Mutating a minibinder against a Bacteroidota nucleotidyl transferase domain protein

The target was a polymerase nucleotidyl transferase domain-containing protein from unclassified Bacteroidota, possibly just one domain of it. Its site combined a helical face rich in aromatic side chains with a neighbouring strand and loops.

Target sequence: MLNKQKIFQILLSNNENLKEFGIKKIGLFGSFTRNEQTTNSDIDFLIEFLPGRKTFDNYMDLYFYLKTLFNKEIDLKTVKSLPLNRNFTKTVLNEVEYATL

Starting 81-residue minibinder: MSETEKKIVEVLRELWAMPEDQPVEQTKKDLLKTLKRVVPDEKERKEVIREMLDKYGRFLQNAMEANDFIEIKAFLKRLAA

Co-folded model of the target and the binder:
């Protein structure tokens, strides 16, 4: 079953492709980070793009790249897309684990 | 990419470019204009919308604010009815 360690290994193995999308950082949060995932769990990614690189093409291509790479549904968030006034956002930022690319 | 997917991506690209701070009702109006321009034929437009929701619905959900997504999804479903 897919787990946090395998996700990071796959991300590292595909570092050059990920760079093509203009990613500065890619982090994991949610059930996979907490080791609470099931076989039907979505993978929750938190993305930071390099300046000027959060474009429709980069976001869309990244979304479908990750979906194909992991053969799972993907939740693809950026820091700005998180609710500003919520404990949820604080929890995500405290729990997120970033891949070392 | 199929000709249908090219049309979907063009519509999604224009939706992405729309102002985030405008009322969702204006976004619906602008989206309809884009759909009619990209896919003038009504029968084909309904099929494009159905495929958009089927294959790109989750992408769209991730790409836009949750309340707007609910409104836009319902609007698209009505157009494709």
């Amino acid at each position: 079953m897919l787990n946090k360690q395998k996700i990071f290994q796959i991300l590292l193995s595909n570092n050059e492709n990920l760079k093509e999308f203009g990613i500065k950082k890619i982090g994991l949060f949610g059930s996979f980070t907490r080791n609470e995932q099931t076989t039907n769990s979505d993978i929750d990614f938190l993305i930071e793009f390099l300046p000027g690189r959060k474009t429709f093409d980069n976001y869309m291509d990244l979304y479908f790249y990750l979906k194909t790479l992991f053969n799972k549904e993907i939740d693809l968030k950026t820091v700005k897309s998180l609710p500003l006034n919520r404990n949820f956002t604080k929890t995500v930022l405290n729990e997120v684990e970033y891949a070392t690319l | 990419m199929s000709e249908t997917e090219k049309k979907i991506v063009e519509v999604l690209r224009e939706l992405w470019a729309m102002p985030e701070d405008q009322p969702v009702e204006q976004t619906k109006k602008d989206l309809l204009k884009t759909l009619k321009r990209v896919v003038p034929d009504e029968k084909e437009r309904k099929e494009v919308i159905r495929e958009m929701l089927d294959k790109y619905g989750r992408f769209l959900q991730n790409a836009m604010e949750a309340n707007d997504f609910i409104e836009i999804k319902a609007f698209l479903k009505r157009l494709a009815a």

At the start, binder helix 1 gathered V9, L12, R13 and W16 around target F56. On binder helix 3, F59 lay against the target's aromatic face, while R58 and N62 made polar contacts beside it. All structures and binding effects here are computed estimates that only experiments could confirm. Each variant was built on the best design so far, the incumbent, and mutations always refer to the binder.

1. R13S and N62S shortened two side chains. R13 had touched target F56 and paired with D57, while N62 had hydrogen-bonded to the target backbone at I74 and L76. Against the target, this form was predicted to perform far worse than the incumbent. The binder shifted, S13 only grazed its former partners, and S62 bonded to target Y59. Serine probably lacked the reach at one or both positions.

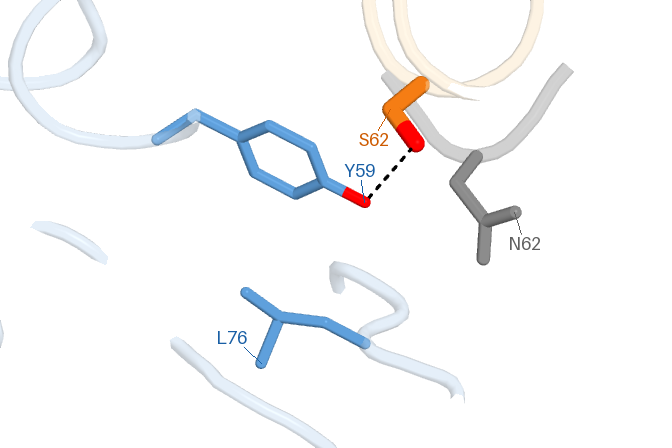
N62S near target Y59 and L76, with the old binder laid onto the new pose (old side chain gray, new one orange, target residues blue). Each close-up shows one of several predicted models, with close polar atoms joined by dashes; the text counts only contacts that most of the models share.

2. R58S and N62F replaced the arginine that paired with target D42 and E73 and the asparagine that held the target strand. After these mutations, the predicted affinity was far lower. No reliable bound arrangement emerged, so contacts could not explain the result, though a phenylalanine side chain cannot reproduce asparagine's hydrogen bonds.

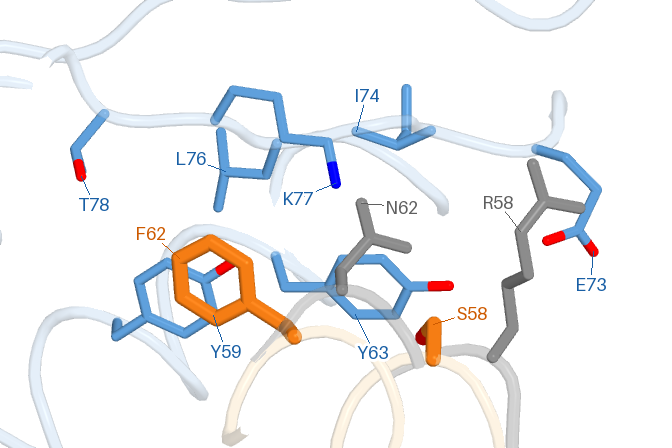
N62F and R58S laid onto the earlier pose, near target Y59, Y63, E73 and L76.

3. W16Y put a smaller ring where tryptophan had lain against target K54, T55, F56 and Y59. Relative to the incumbent, it made the modelled interaction weaker. Tyrosine kept the other contacts but lost target K54, suggesting that the broader indole covered this patch better.

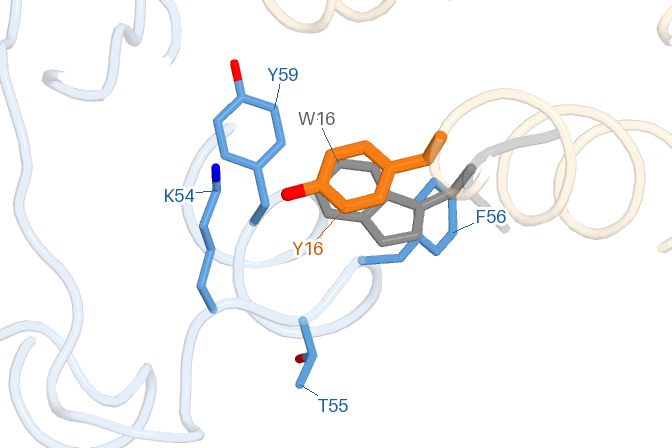
W16Y beside target K54, T55, F56 and Y59.

4. R58Y exchanged the salt-bridge partner of target D42 and E73 for an aromatic residue. In the complex, this was computed to be roughly affinity-neutral, and the incumbent stayed. In a shifted pose, Y58 touched target Y59 and Y63 and hydrogen-bonded to D75 and the L76 backbone. These gains may simply have offset the contacts given up.

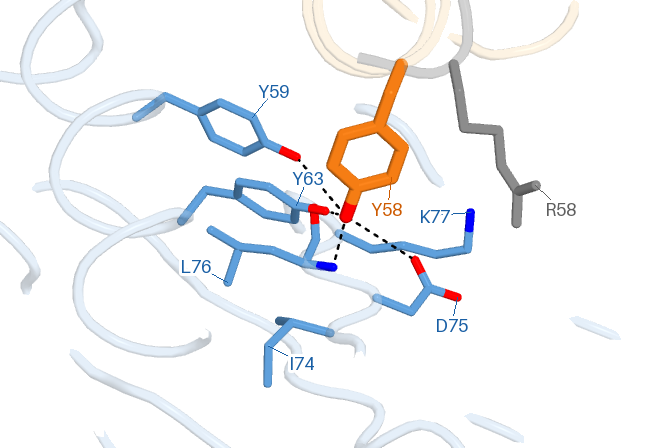
R58Y near target Y59, Y63, D75 and L76, with the old binder laid onto the new pose.

5. R58I removed the same salt bridges, while A63E replaced an alanine that had only brushed target Y59. This form was predicted to perform worse than the incumbent. The binder moved, with I58 resting on target Y63 and E63 scarcely reaching target K54. The new packing probably did not repay the lost polar contacts.

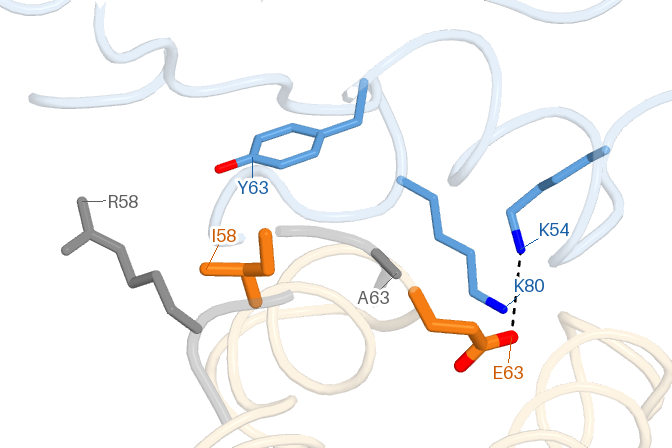
R58I and A63E near target K54, Y63 and K80, with the old binder laid onto the new pose.

6. R13V and W16T trimmed helix 1, where R13 had paired with target D57 and W16 had covered the patch around target F56. Afterwards, the computed affinity was lower. Both new residues touched target F56 in a shifted pose, and T16 bonded to its backbone, but they no longer reached target D57, K54 or Y59. Reduced coverage was a plausible cause.

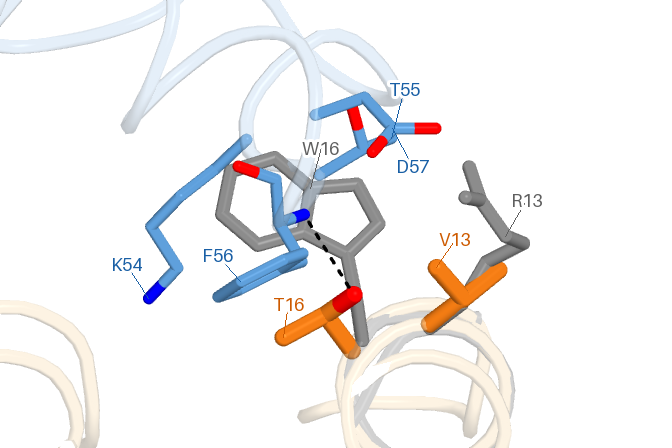
W16T and R13V near target K54, T55, F56 and D57, with the old binder laid onto the new pose.

7. R58E reversed the charge facing target D42 and E73, and E65D shortened a loop residue with no lasting target contact. Together they made the predicted interaction stronger, and this variant became the incumbent. E58 hydrogen-bonded to target Y59 and the L76 backbone despite the like charge of nearby D75, while D65 grazed target K80. The binder also shifted, bringing its E20 to target K54. Similar shifts had accompanied variants that did not improve, so movement alone did not explain the gain, and neither mutation could take sole credit.

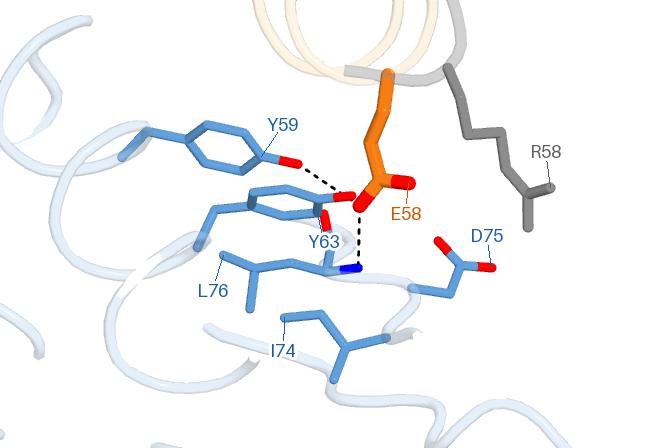
R58E near target Y59, Y63, D75 and L76, with the old binder laid onto the new pose.

8. W16A removed the indole beside target F56, and E20F replaced the glutamate now paired with target K54 and K80. The combination was predicted to be strongly affinity-reducing. The binder could not be placed with confidence, perhaps because it had lost a packing surface and a charged anchor at once.

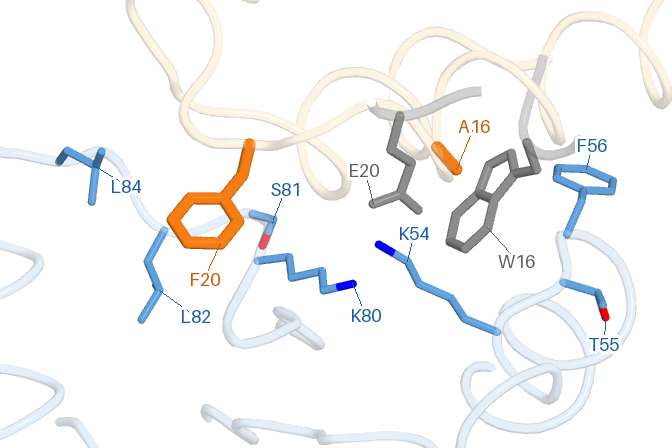
W16A and E20F with target K54, T55, F56 and K80.

9. N62I and M64T came next. N62 had been hydrogen-bonding to target Y59, L76, T78 and S81, whereas M64 had only skimmed the target. This form performed far worse than the incumbent in the prediction. I62 kept a backbone bond to target K54 and contact with Y59 but let go of the strand, and T64 found no stable partner. Losing the amide was the likelier cause, although it was not tested alone.

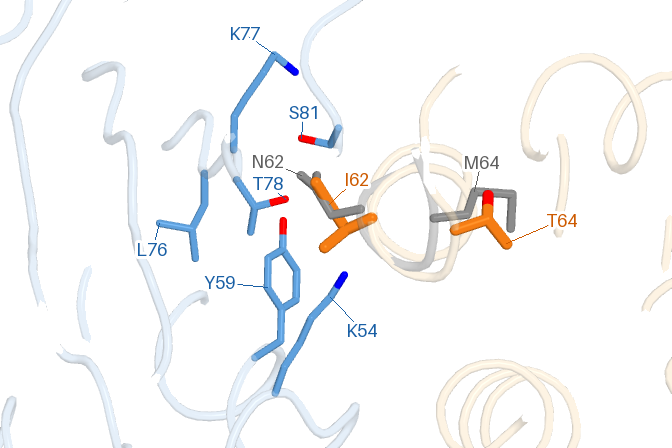
N62I and M64T near target K54, Y59, L76, T78 and S81.

10. L12R put a charge on a residue that had rested against target F56, and E20D shortened the partner of target K54 and K80. After these mutations, the expected affinity was far lower. There was no dependable pose to inspect. Aspartate may have fallen short of the lysines, or arginine may have fitted poorly beside the ring.

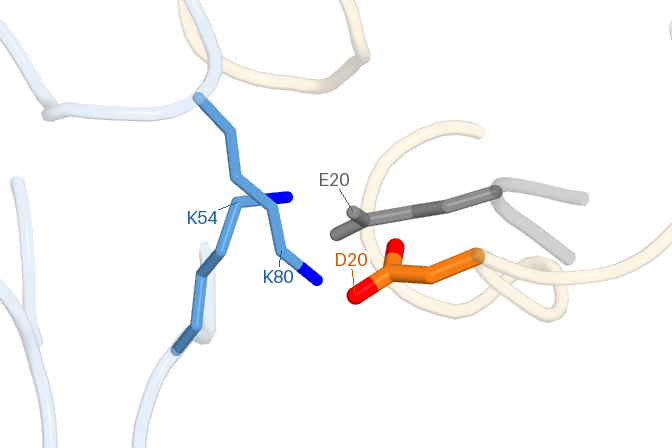
E20D with target K54 and K80.

11. E20Q neutralised the partner of those same lysines, and E58K replaced the glutamate bonded to target Y59 and L76. Relative to the incumbent, the pair made the modelled interaction much weaker. The pose changed: Q20 lost steady contact, K58 paired with target D42, and binder N62 lost its bond to the target T78 backbone. Without the E20 anchor, the binder may have slid into a poorer position.

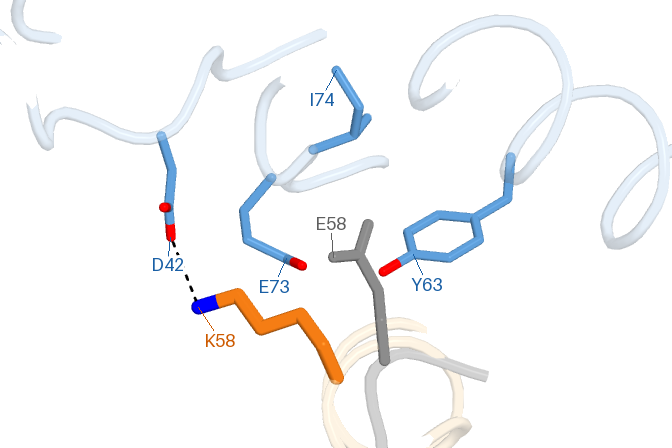
E58K near target D42, Y63, E73 and I74, with the old binder laid onto the new pose.

12. V9E and F59H made two hydrophobic positions polar. V9 had touched target F56, and F59 had lain among target F56, Y59, M60, Y63 and F64. The variant was computed to be affinity-enhancing and became the incumbent. E9 still touched target F56, which binder Y56 now also reached. H59 packed against target Y59, M60 and Y63 and hydrogen-bonded to Y59, while binder E58 no longer sat close to target D75. A smaller, polar ring may have suited the tyrosines, but the mutations were not separated.

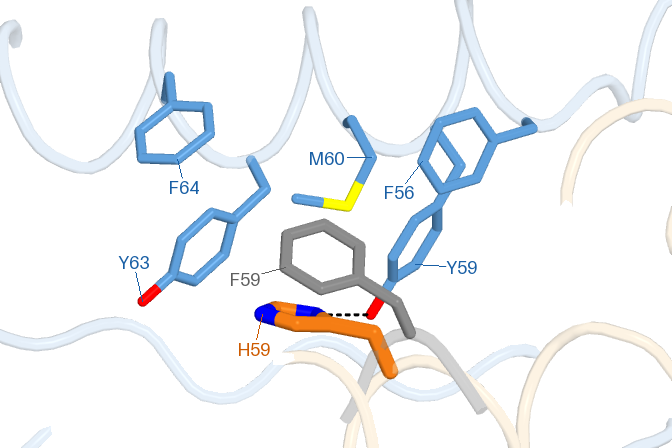
F59H among target F56, Y59, M60, Y63 and F64.

13. E9D shortened a residue touching target F56, and E20R reversed the charge paired with target K54 and K80. Against the target, this form was predicted to do far worse than the incumbent. No trustworthy pose was found. Repulsion between arginine and the lysines was a reasonable guess, though E9D could have contributed.

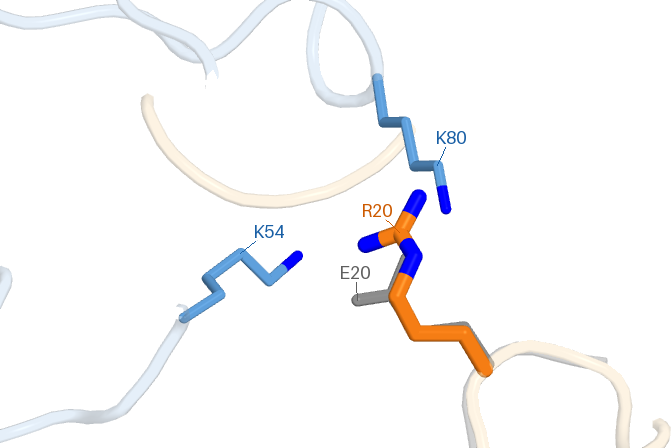
E20R laid onto the earlier pose, beside target K54 and K80.

14. E58K was tried alone, on an incumbent in which E58 no longer held any steady target contact. After this mutation, the predicted affinity was higher, and the variant became the incumbent. K58 only brushed target D75, but binder N62 gained hydrogen bonds to target D75 and K77, while it and H59 lost theirs to target Y59. A positive charge near the target's acid may have helped helix 3 settle against the strand. The contrast with variant 11 cast suspicion on E20Q there, although the backgrounds also differed.

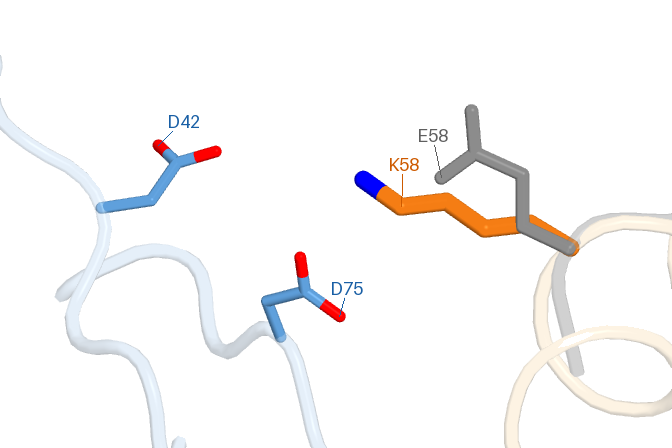
E58K with target D42 and D75.

15. E9Q neutralised a residue lying on target F56. A66R enlarged a helix 4 residue that had touched target S81 and P83 and bonded backbone to backbone with K80. The pair made the computed interaction neither clearly stronger nor weaker, and was not kept. The contacts persisted, presumably because they needed neither the charge at position 9 nor a small side chain at 66.

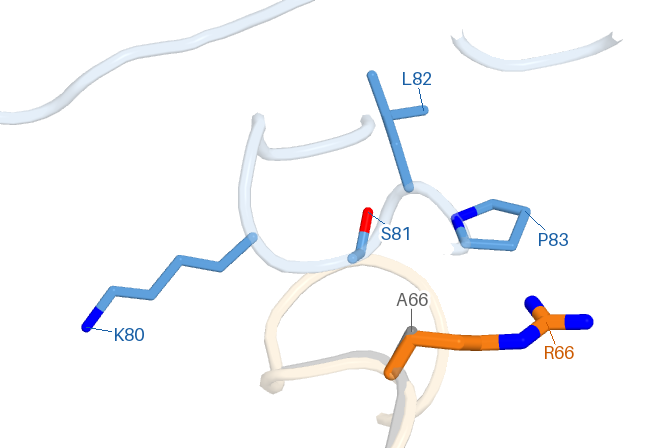
A66R beside target K80, S81, L82 and P83.

16. R13M replaced the arginine that touched target F56 and paired with D57, while K58E restored an acid where lysine had grazed target D75. In the modelled complex, this was an affinity-reducing change. M13 retained only target F56, and E58 had no steady partner. Undoing the favourable mutation of variant 14 probably accounted for at least part of the loss.

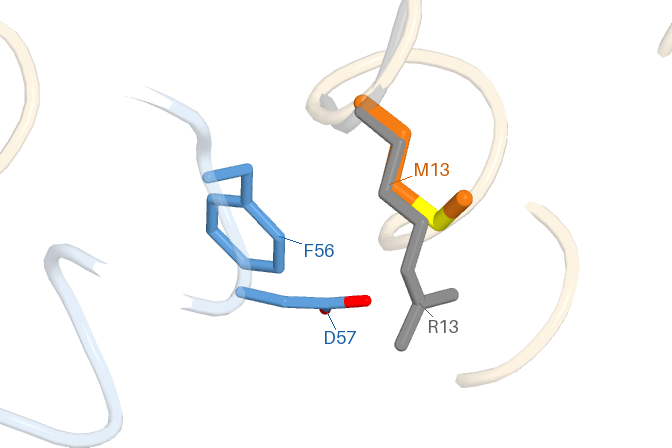
R13M beside target F56 and D57.

17. K58L put a hydrophobic residue in place of the lysine that lightly touched target D75. This form was predicted to perform far worse than the incumbent. Leucine packed against target D75, and binder A66 lost contact with target S81. Covering a carboxylate with a nonpolar group was probably costly, although these modest contact changes hardly explained so large a drop.

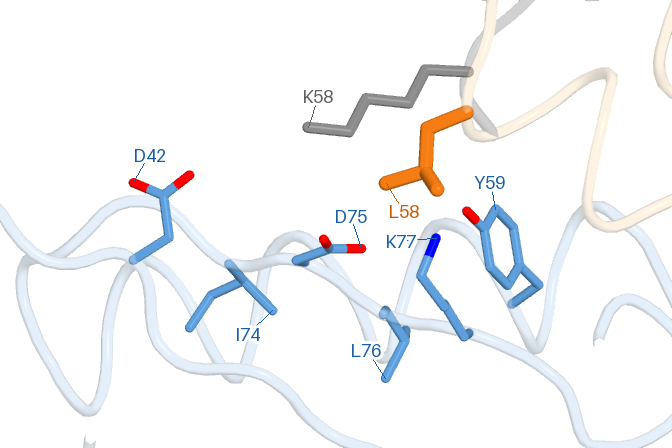
K58L near target D42, Y59, D75 and K77.

18. L12E and R13M changed two residues resting on target F56, of which R13 had also paired with target D57. After these mutations, the predicted affinity was about the same, so the incumbent stayed. Both new side chains still lay against target F56, and the salt bridge was gone. That bridge was apparently dispensable here, unless E12 compensated, which pointed further towards K58E as the problem in variant 16.

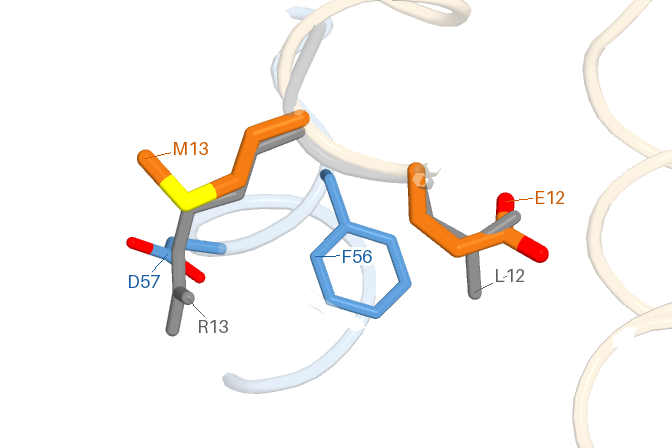
R13M and L12E beside target F56 and D57.

The best design overall was variant 14, which carried V9E, R58K, F59H and E65D relative to the start and was predicted to bind far better than it.

Final sequence: MSETEKKIEEVLRELWAMPEDQPVEQTKKDLLKTLKRVVPDEKERKEVIREMLDKYGKHLQNAMDANDFIEIKAFLKRLAA

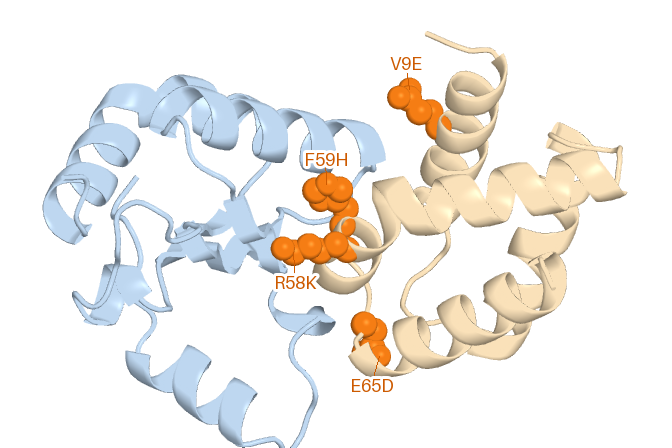
The whole final complex, with the target pale blue, the binder pale orange and the side chains that differ from the start as orange spheres.

On the target's helical face, the predictions favoured a broad aromatic at binder position 16, where tryptophan beat tyrosine. Binder positions 9, 12 and 13 were more forgiving, and several long polar or nonpolar side chains maintained contact with target F56. Binder Y56 and H59 covered the rest of that face, although histidine's benefit was seen only alongside V9E.

Along the strand and loops, the predictions favoured glutamate at binder position 20, facing target K54 and K80, and asparagine at 62, hydrogen-bonding to the strand around target D75 to T78. Every variant that replaced either was predicted to bind far worse, though each carried a second mutation. Binder position 66 held target K80 through its backbone and accepted alanine or arginine. Position 58 depended on its surroundings, with lysine preferred to glutamate in the final setting. The changes to avoid, on these predictions, were shrinking binder W16, altering the charge or reach of E20, removing the amide of N62, and placing leucine at 58 against target D75.